The starting design is a nanobody of 125 residues, modelled against a peroxidase from Actinomycetota, or possibly one domain of that enzyme.

Target sequence: MKITAPISAHPPRRDSTMSTHDRPQFAGLGESRVGIRAVLQERPSKYMMLMSFAQEILREDSHLSAVDREVIAAYTSKLNGCEYCCGSHTEFATSLGASDTDRAMIESGVTDGHRLAALLAYVKKLTLTPSAISESDKQAVHAAGFSEEELKDAIAVCAAFNLFNRIVEGHGIAPHESYVQDAKMINTHGYDRRR

Starting nanobody: QVQLVESGGGVVQTGDSLMLSCTVSGHLGGSHVTGWFRQTPRKQREFVAAIYNTWDITIYGNSVKGRFTVSRDNAKNMVYLRMNSLKPEDTAVYFCAVMLFPGYPASTPSNYDYWGQGTQVTVSS

Residues are numbered sequentially along each chain, not by an antibody scheme. Every structure and outcome here is a computed prediction, and none has been measured.

The nanobody leans mostly on its CDR2 loop, which lies along a helical stretch of the target and reaches a loop near the target's C terminus. The binder's Tyr52, Ile57 and Ile59 rest on the helical surface, and the backbone of its Thr58 hydrogen-bonds to target Gln41. Binder Thr54 and Trp55 bridge that surface and the loop, while Pro102 of CDR3 sits against target Met49. Each mutant carries a single change and is compared with the baseline, the best design up to that point.

What happens when the binder's Ile57, which lies against target Arg37, Leu40, Gln41 and Met48, changes to Trp?

Result: The mutant ranks worse, and the baseline stands. No reliable binding arrangement emerges. The indole ring may be too bulky for a space that a compact, branched side chain fills.

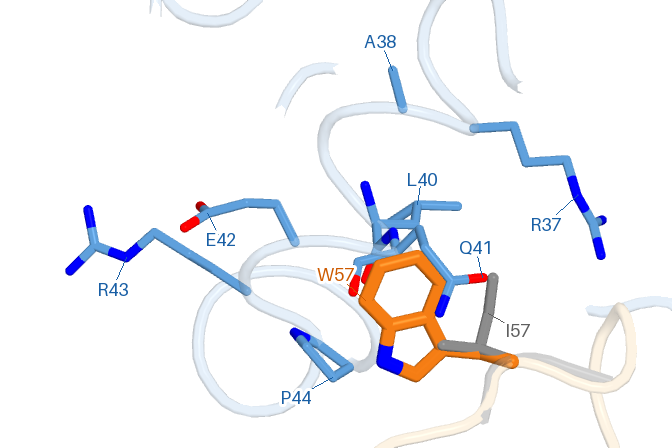
Ile57 to Trp, laid onto the earlier design's pose near target Arg37, Leu40 and Gln41, with the old side chain gray, the new one orange and target residues blue. Throughout, dashed lines are the polar contacts of just the one model drawn; only those that persist from model to model count as bonds in the text.

Ser31, in the binder's CDR1, only grazes target Ser52, Asp192 and Arg194. What does changing Ser31 to Gly do?

Result: The change is computed to be favorable and joins the baseline. Gly31 forms a backbone-to-backbone hydrogen bond with target Asp192. Binder Asn53 now touches and hydrogen-bonds to target Arg193, while binder Trp55 trades its contact with Arg193 for one with target Met185. Having no side chain, glycine probably lets the two backbones approach more closely.

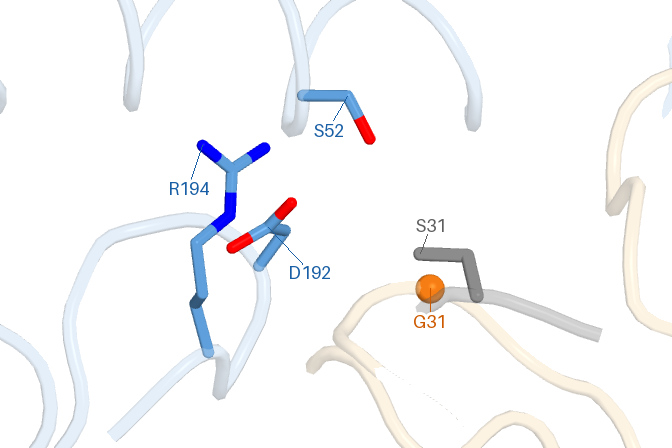
Ser31 to Gly, with target Ser52, Asp192 and Arg194.

The binder's Trp55 now nestles among target Ile36, Arg37, Leu40, Met51, Asp182, Met185 and Ile186, with hydrogen bonds to Arg37 and to the backbone of Tyr191. How does Trp55 to Phe fare?

Result: This mutant scores far below the baseline, and its placement on the target is uncertain. Phenylalanine is aromatic, but it is smaller and has no ring NH to donate a hydrogen bond. Either shortfall could matter in this largely hydrophobic pocket.

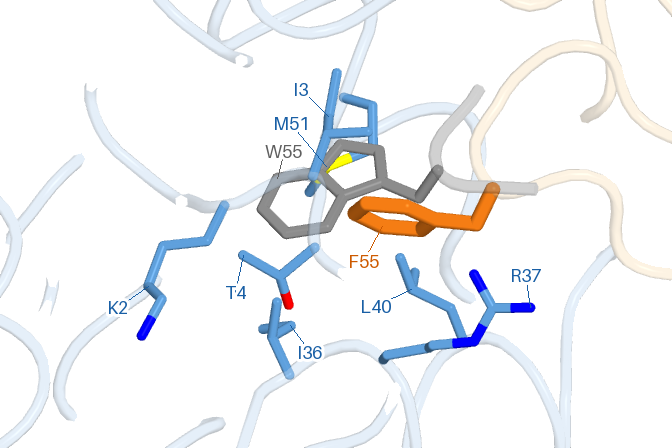
Trp55 to Phe, with target Ile36, Arg37, Leu40 and Met51.

In CDR3, the binder's Phe101 rests on target Met49. What follows from Phe101 to Pro?

Result: The change is predicted to be severely damaging, leaving no dependable model of the complex. Proline restricts the backbone and removes its NH, so placing one directly before Pro102 may distort CDR3.

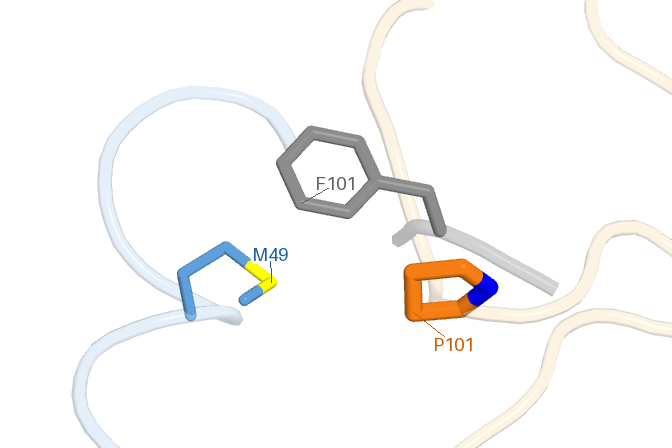
Phe101 to Pro, laid onto the earlier design's pose beside target Met49.

Binder Thr54 contacts target Met48, Met51 and Asp192, and hydrogen-bonds to the backbone of Asp192. What is the effect of Thr54 to Ser, which removes a methyl group?

Result: The mutant ranks far better and becomes the baseline. Ser54 keeps only the packing against Asp192. The binder also loses its Asn53 hydrogen bond and an Asp56 salt bridge, both to target Arg193. These losses do not explain the gain, though a smaller side chain may relieve crowding between the target's helical surface and loop.

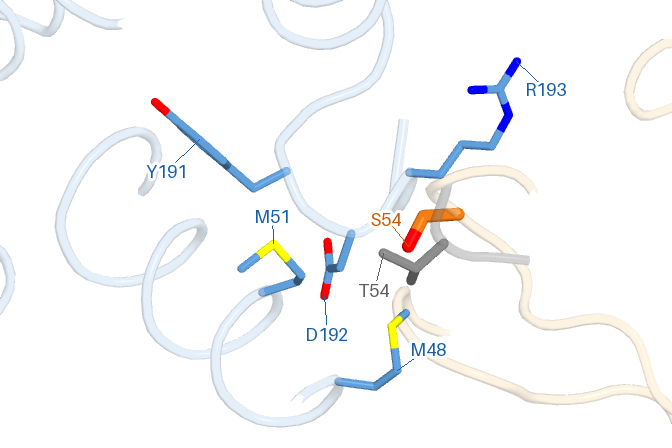
Thr54 to Ser, with target Met48, Met51 and Asp192.

With the binder's Ser54 resting against target Asp192, how does Ser54 to Asn compare?

Result: It is far inferior by the score, so serine stays. Asn54 reaches target Met48 and hydrogen-bonds to the Asp192 backbone, much as threonine did. Among other shifts, binder Gly31 loses its bond to Asp192 and binder Trp55 leaves target Met185. The larger side chain seems to make its own contacts at its neighbors' expense.

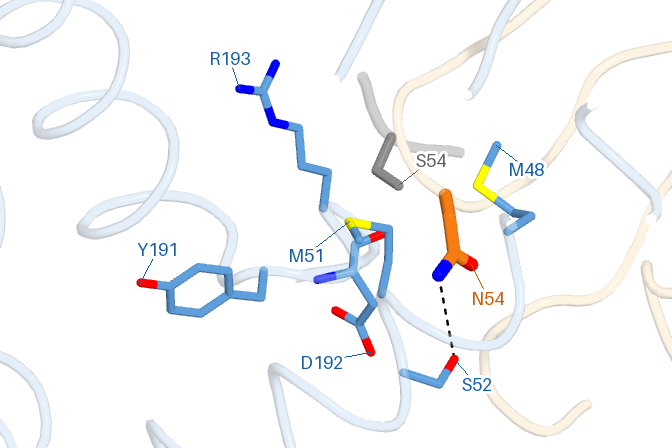
Ser54 to Asn, with target Met48, Met51 and Asp192.

The ring of binder Tyr52 lies over target Pro44 and Met48. What comes of changing Tyr52 to Met?

Result: The change is computed to be highly unfavorable, and no convincing pose is found. Methionine is hydrophobic but flexible, and it probably cannot replace the flat face that an aromatic ring presents to proline and methionine.

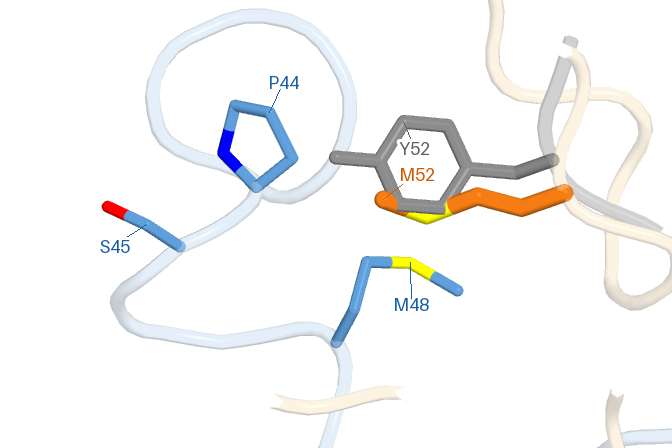
Tyr52 to Met, with target Pro44, Ser45 and Met48.

Binder Trp55 occupies the pocket lined by target Ile36, Leu40, Met51, Met185 and Ile186, and bonds to the Tyr191 backbone. What about Trp55 to His?

Result: The mutant ranks far worse, with no trustworthy placement on the target. Histidine can offer a ring NH, but it is smaller and more polar. Hydrogen-bonding ability alone appears insufficient here.

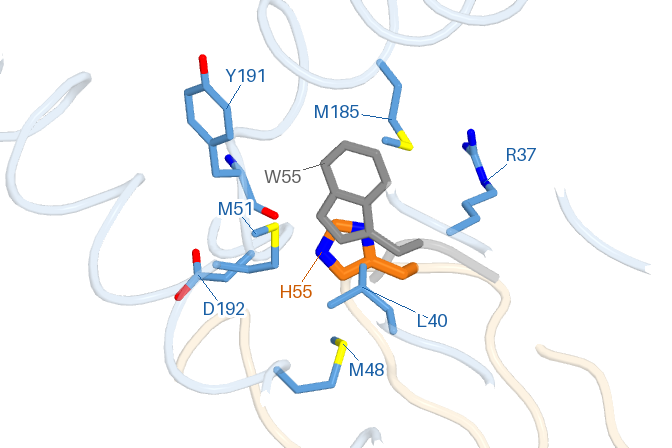
Trp55 to His, laid onto the earlier design's pose among target Leu40, Met51, Met185 and Tyr191.

Binder Ser54 sits against target Asp192, an acidic residue. What does Ser54 to Lys bring?

Result: It scores far below the baseline, and the complex cannot be modelled with confidence. Opposite charges might attract, but lysine is long. Together with threonine and asparagine, it suggests that this position has little room for anything larger than serine.

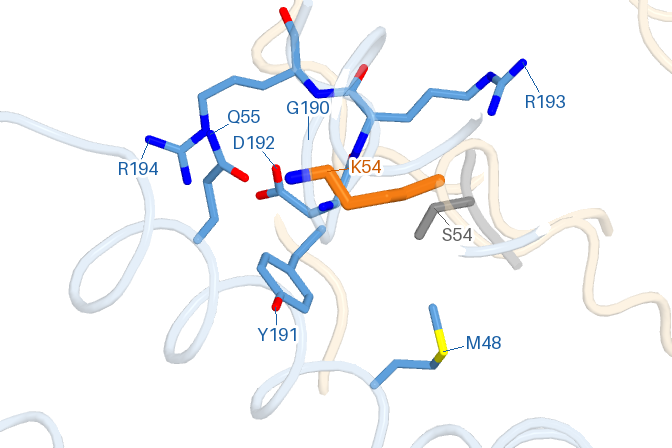
Ser54 to Lys, laid onto the earlier design's pose near target Met48, Asp192 and Arg193.

How does the design respond to Trp55 to Gly, which removes the binder side chain lying among target Leu40, Met51, Met185 and their neighbors?

Result: The change is predicted to be very damaging, and no reliable pose remains. Glycine would leave the pocket empty and could loosen CDR2. As with phenylalanine and histidine, the likely lesson is that the pocket needs the full indole ring.

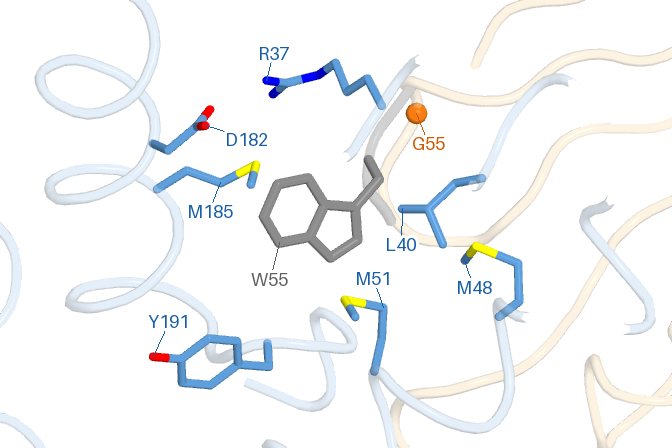
Trp55 to Gly, laid onto the earlier design's pose among target Arg37, Leu40, Met51 and Met185.

Gly29, in the binder's CDR1, has no consistent contact with the target. What happens with Gly29 to Trp?

Result: The mutant is far inferior by the score and is set aside. Trp29 merely brushes target Arg195. Binder Asn53 gains a hydrogen bond to target Asp192, but binder Gly31 loses its backbone bond to that residue. Replacing the flexible glycine may reshape CDR1, so even a position away from the target can affect the interface.

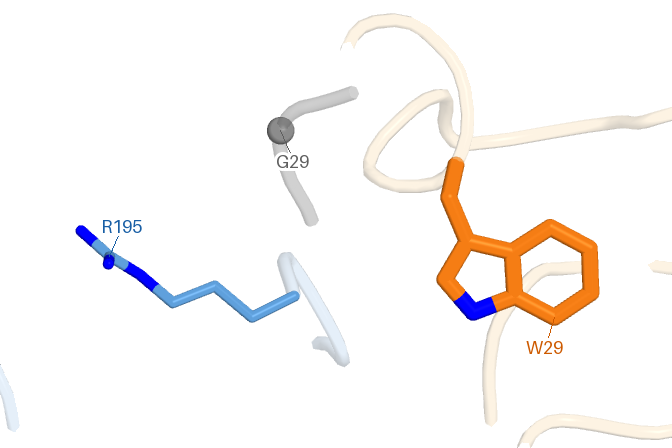
Gly29 to Trp beside target Arg195, with the old binder laid onto the new pose.

Binder Gly31 pairs its backbone with that of target Asp192. Now that position 54 is serine, what does changing Gly31 back to Ser do?

Result: The mutant ranks far worse, so glycine is kept. Ser31 still hydrogen-bonds to the Asp192 backbone, but the backbone-to-backbone pairing is gone. CDR2 contacts rearrange too: binder Ser54 gains a bond to Asp192, while Asn53 slips off target Arg193 and Trp55 off target Met185. Both comparisons at position 31 suggest that glycine helps the neighboring loop settle.

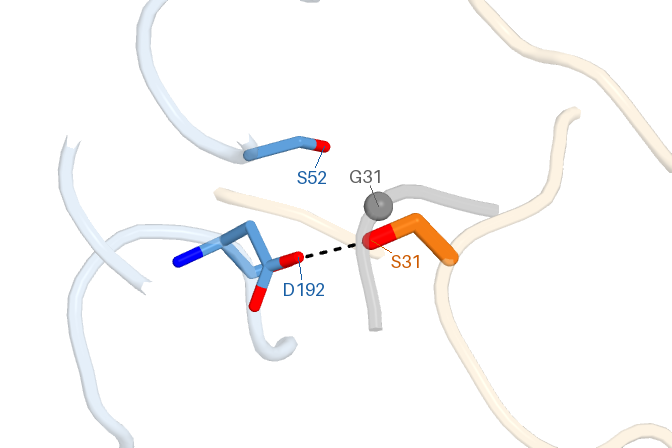
Gly31 to Ser, with target Ser52 and Asp192.

In the current baseline, binder Phe101 makes only glancing contact with target Met49. How does Phe101 to Lys turn out?

Result: The change is predicted to be advantageous and is carried forward. Lys101 touches Met49 just as lightly, and binder Asn53 stops packing against target Arg193. The contacts do not account for the improvement. Lysine may simply suit a position that is likely to be largely exposed to water.

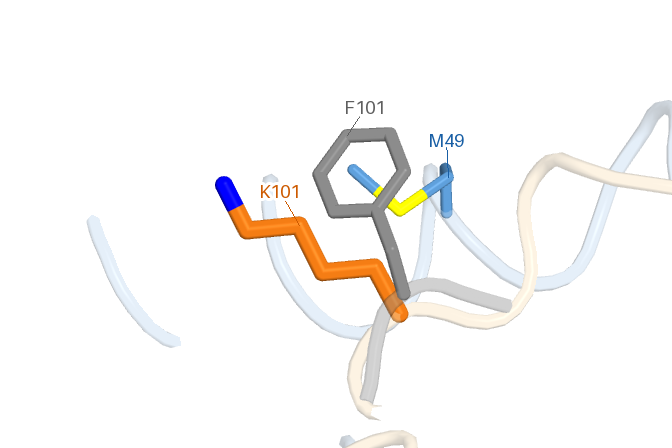
Phe101 to Lys, with target Met49.

Binder Lys101 just reaches target Met49. What is the outcome of Lys101 to Asn?

Result: This mutant scores below the baseline, and lysine remains. Asn101 also grazes Met49, while binder Ile57 picks up target Met48 and binder Ile59 loses target Pro44. Polarity alone evidently does not reproduce the benefit of lysine. Its length or charge may matter, but the contacts leave this open.

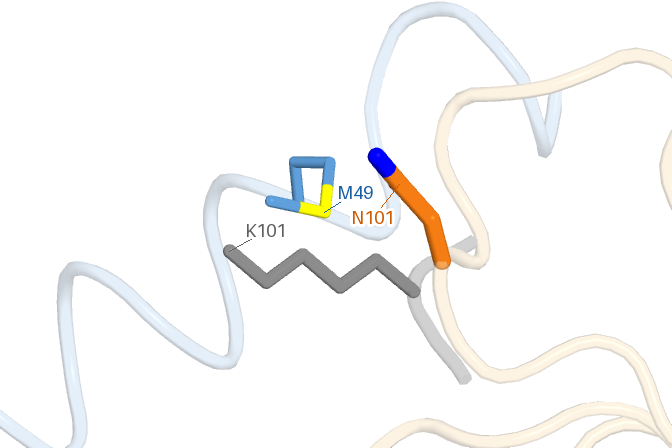
Lys101 to Asn, with target Met49.

The binder's Asn53 now hydrogen-bonds to the backbones of target Asp192 and Arg193. What does Asn53 to Gly do?

Result: The change is computed to be strongly unfavorable. Gly53 makes neither bond and only skims Arg193. The asparagine amide probably fastens CDR2 to the target's loop, a job that glycine has no side chain to perform.

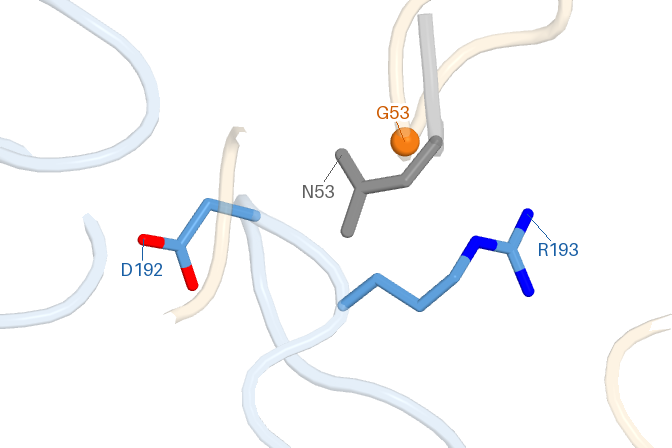
Asn53 to Gly, with target Asp192 and Arg193.

Binder Ile57 now lies against target Leu40, Gln41 and Pro44. How does Ile57 to Trp fare in this setting?

Result: It ranks far worse, again without a credible pose. The changes adopted elsewhere do not appear to have made room for a large ring on this part of the target.

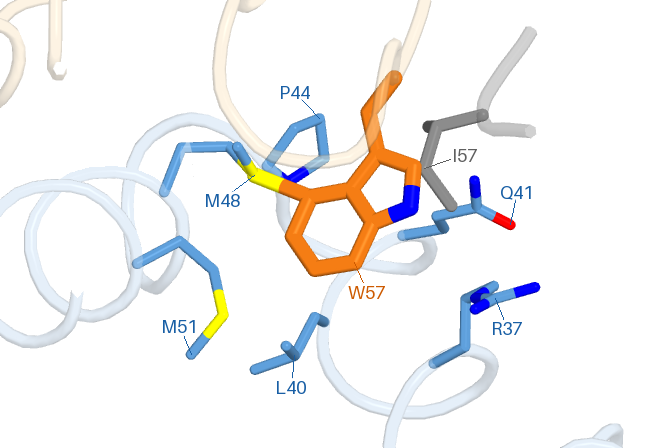
Ile57 to Trp, with target Leu40, Gln41, Pro44 and Met48.

At the same binder position, beside target Leu40, Gln41 and Pro44, what follows from Ile57 to Thr?

Result: The mutant scores far below the baseline. Thr57 touches Gln41 and Met48 but no longer Leu40 or Pro44. Among other shifts, binder Ile59 also loses Pro44, and binder Asn53 loses its bond to the Asp192 backbone. Threonine is branched like isoleucine, but is probably too small and polar for this patch, where tryptophan seems too large.

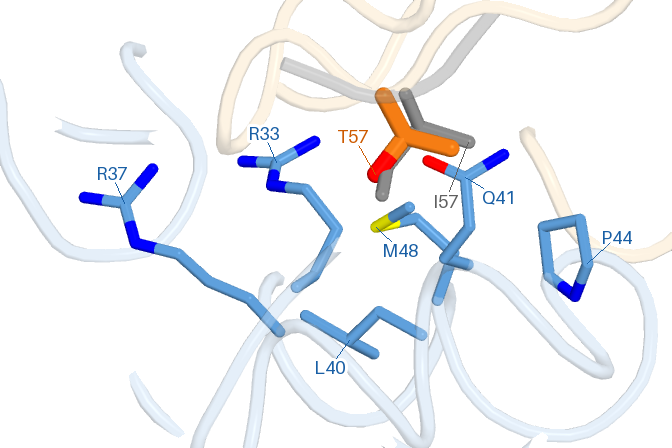
Ile57 to Thr, with target Leu40, Gln41, Pro44 and Met48.

Binder Tyr52 still covers target Pro44 and Met48. What happens with Tyr52 to Lys?

Result: The change is predicted to be heavily damaging, and no well-defined complex is obtained. Like methionine, lysine lacks the flat ring, and it also brings a charge to a nonpolar patch.

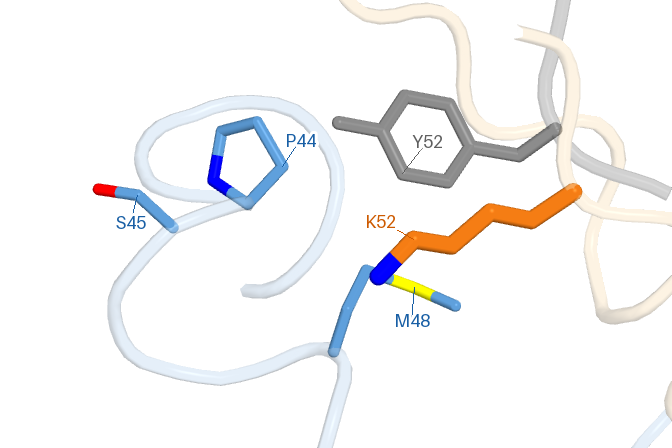
Tyr52 to Lys, with target Pro44, Ser45 and Met48.

The best design overall carries Ser31 to Gly, Thr54 to Ser and Phe101 to Lys. It ranks far better than the starting nanobody, and its interface is predicted with confidence.

Final nanobody: QVQLVESGGGVVQTGDSLMLSCTVSGHLGGGHVTGWFRQTPRKQREFVAAIYNSWDITIYGNSVKGRFTVSRDNAKNMVYLRMNSLKPEDTAVYFCAVMLKPGYPASTPSNYDYWGQGTQVTVSS

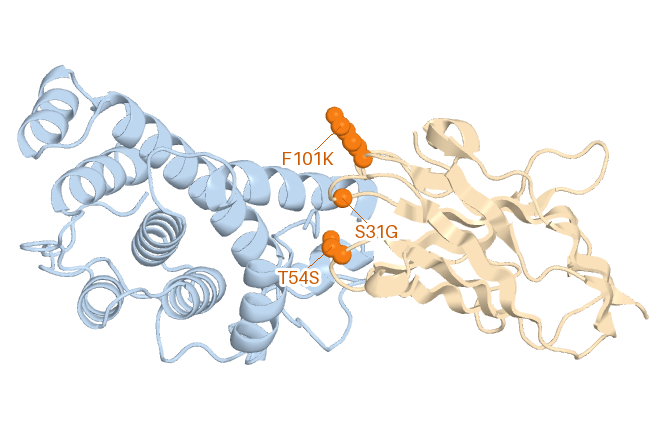
The whole final complex, with the target pale blue, the binder pale orange and the side chains that differ from the start as orange spheres.

The predictions favor a binder whose CDR2 grips both the target's helical surface and its C-terminal loop. At the center they favor tryptophan at binder position 55, packed among target Ile36, Leu40, Met51, Met185 and Ile186 and hydrogen-bonded to the Tyr191 backbone. Beside it they favor an aromatic tyrosine at 52, over target Pro44 and Met48, and a medium-sized hydrophobic isoleucine at 57, against target Leu40, Gln41 and Pro44. Binder Asp56 and Thr58 add backbone hydrogen bonds to target Arg37 and Gln41, and binder Ile59 and Pro102 add nonpolar packing, though none of these was varied.

At the target's loop, the predictions favor a close fit and bonds to the backbone. That means glycine at binder position 31 to pair with target Asp192, asparagine at 53 to bond to Asp192 and Arg193, and a small serine at 54. At the edge, lysine does best of the residues tried at 101. The choices predicted to weaken binding are smaller residues at 55, flexible chains at 52, a bulky ring or small polar group at 57, anything larger than serine at 54, loss of the amide at 53, serine at 31, tryptophan at 29 and proline at 101.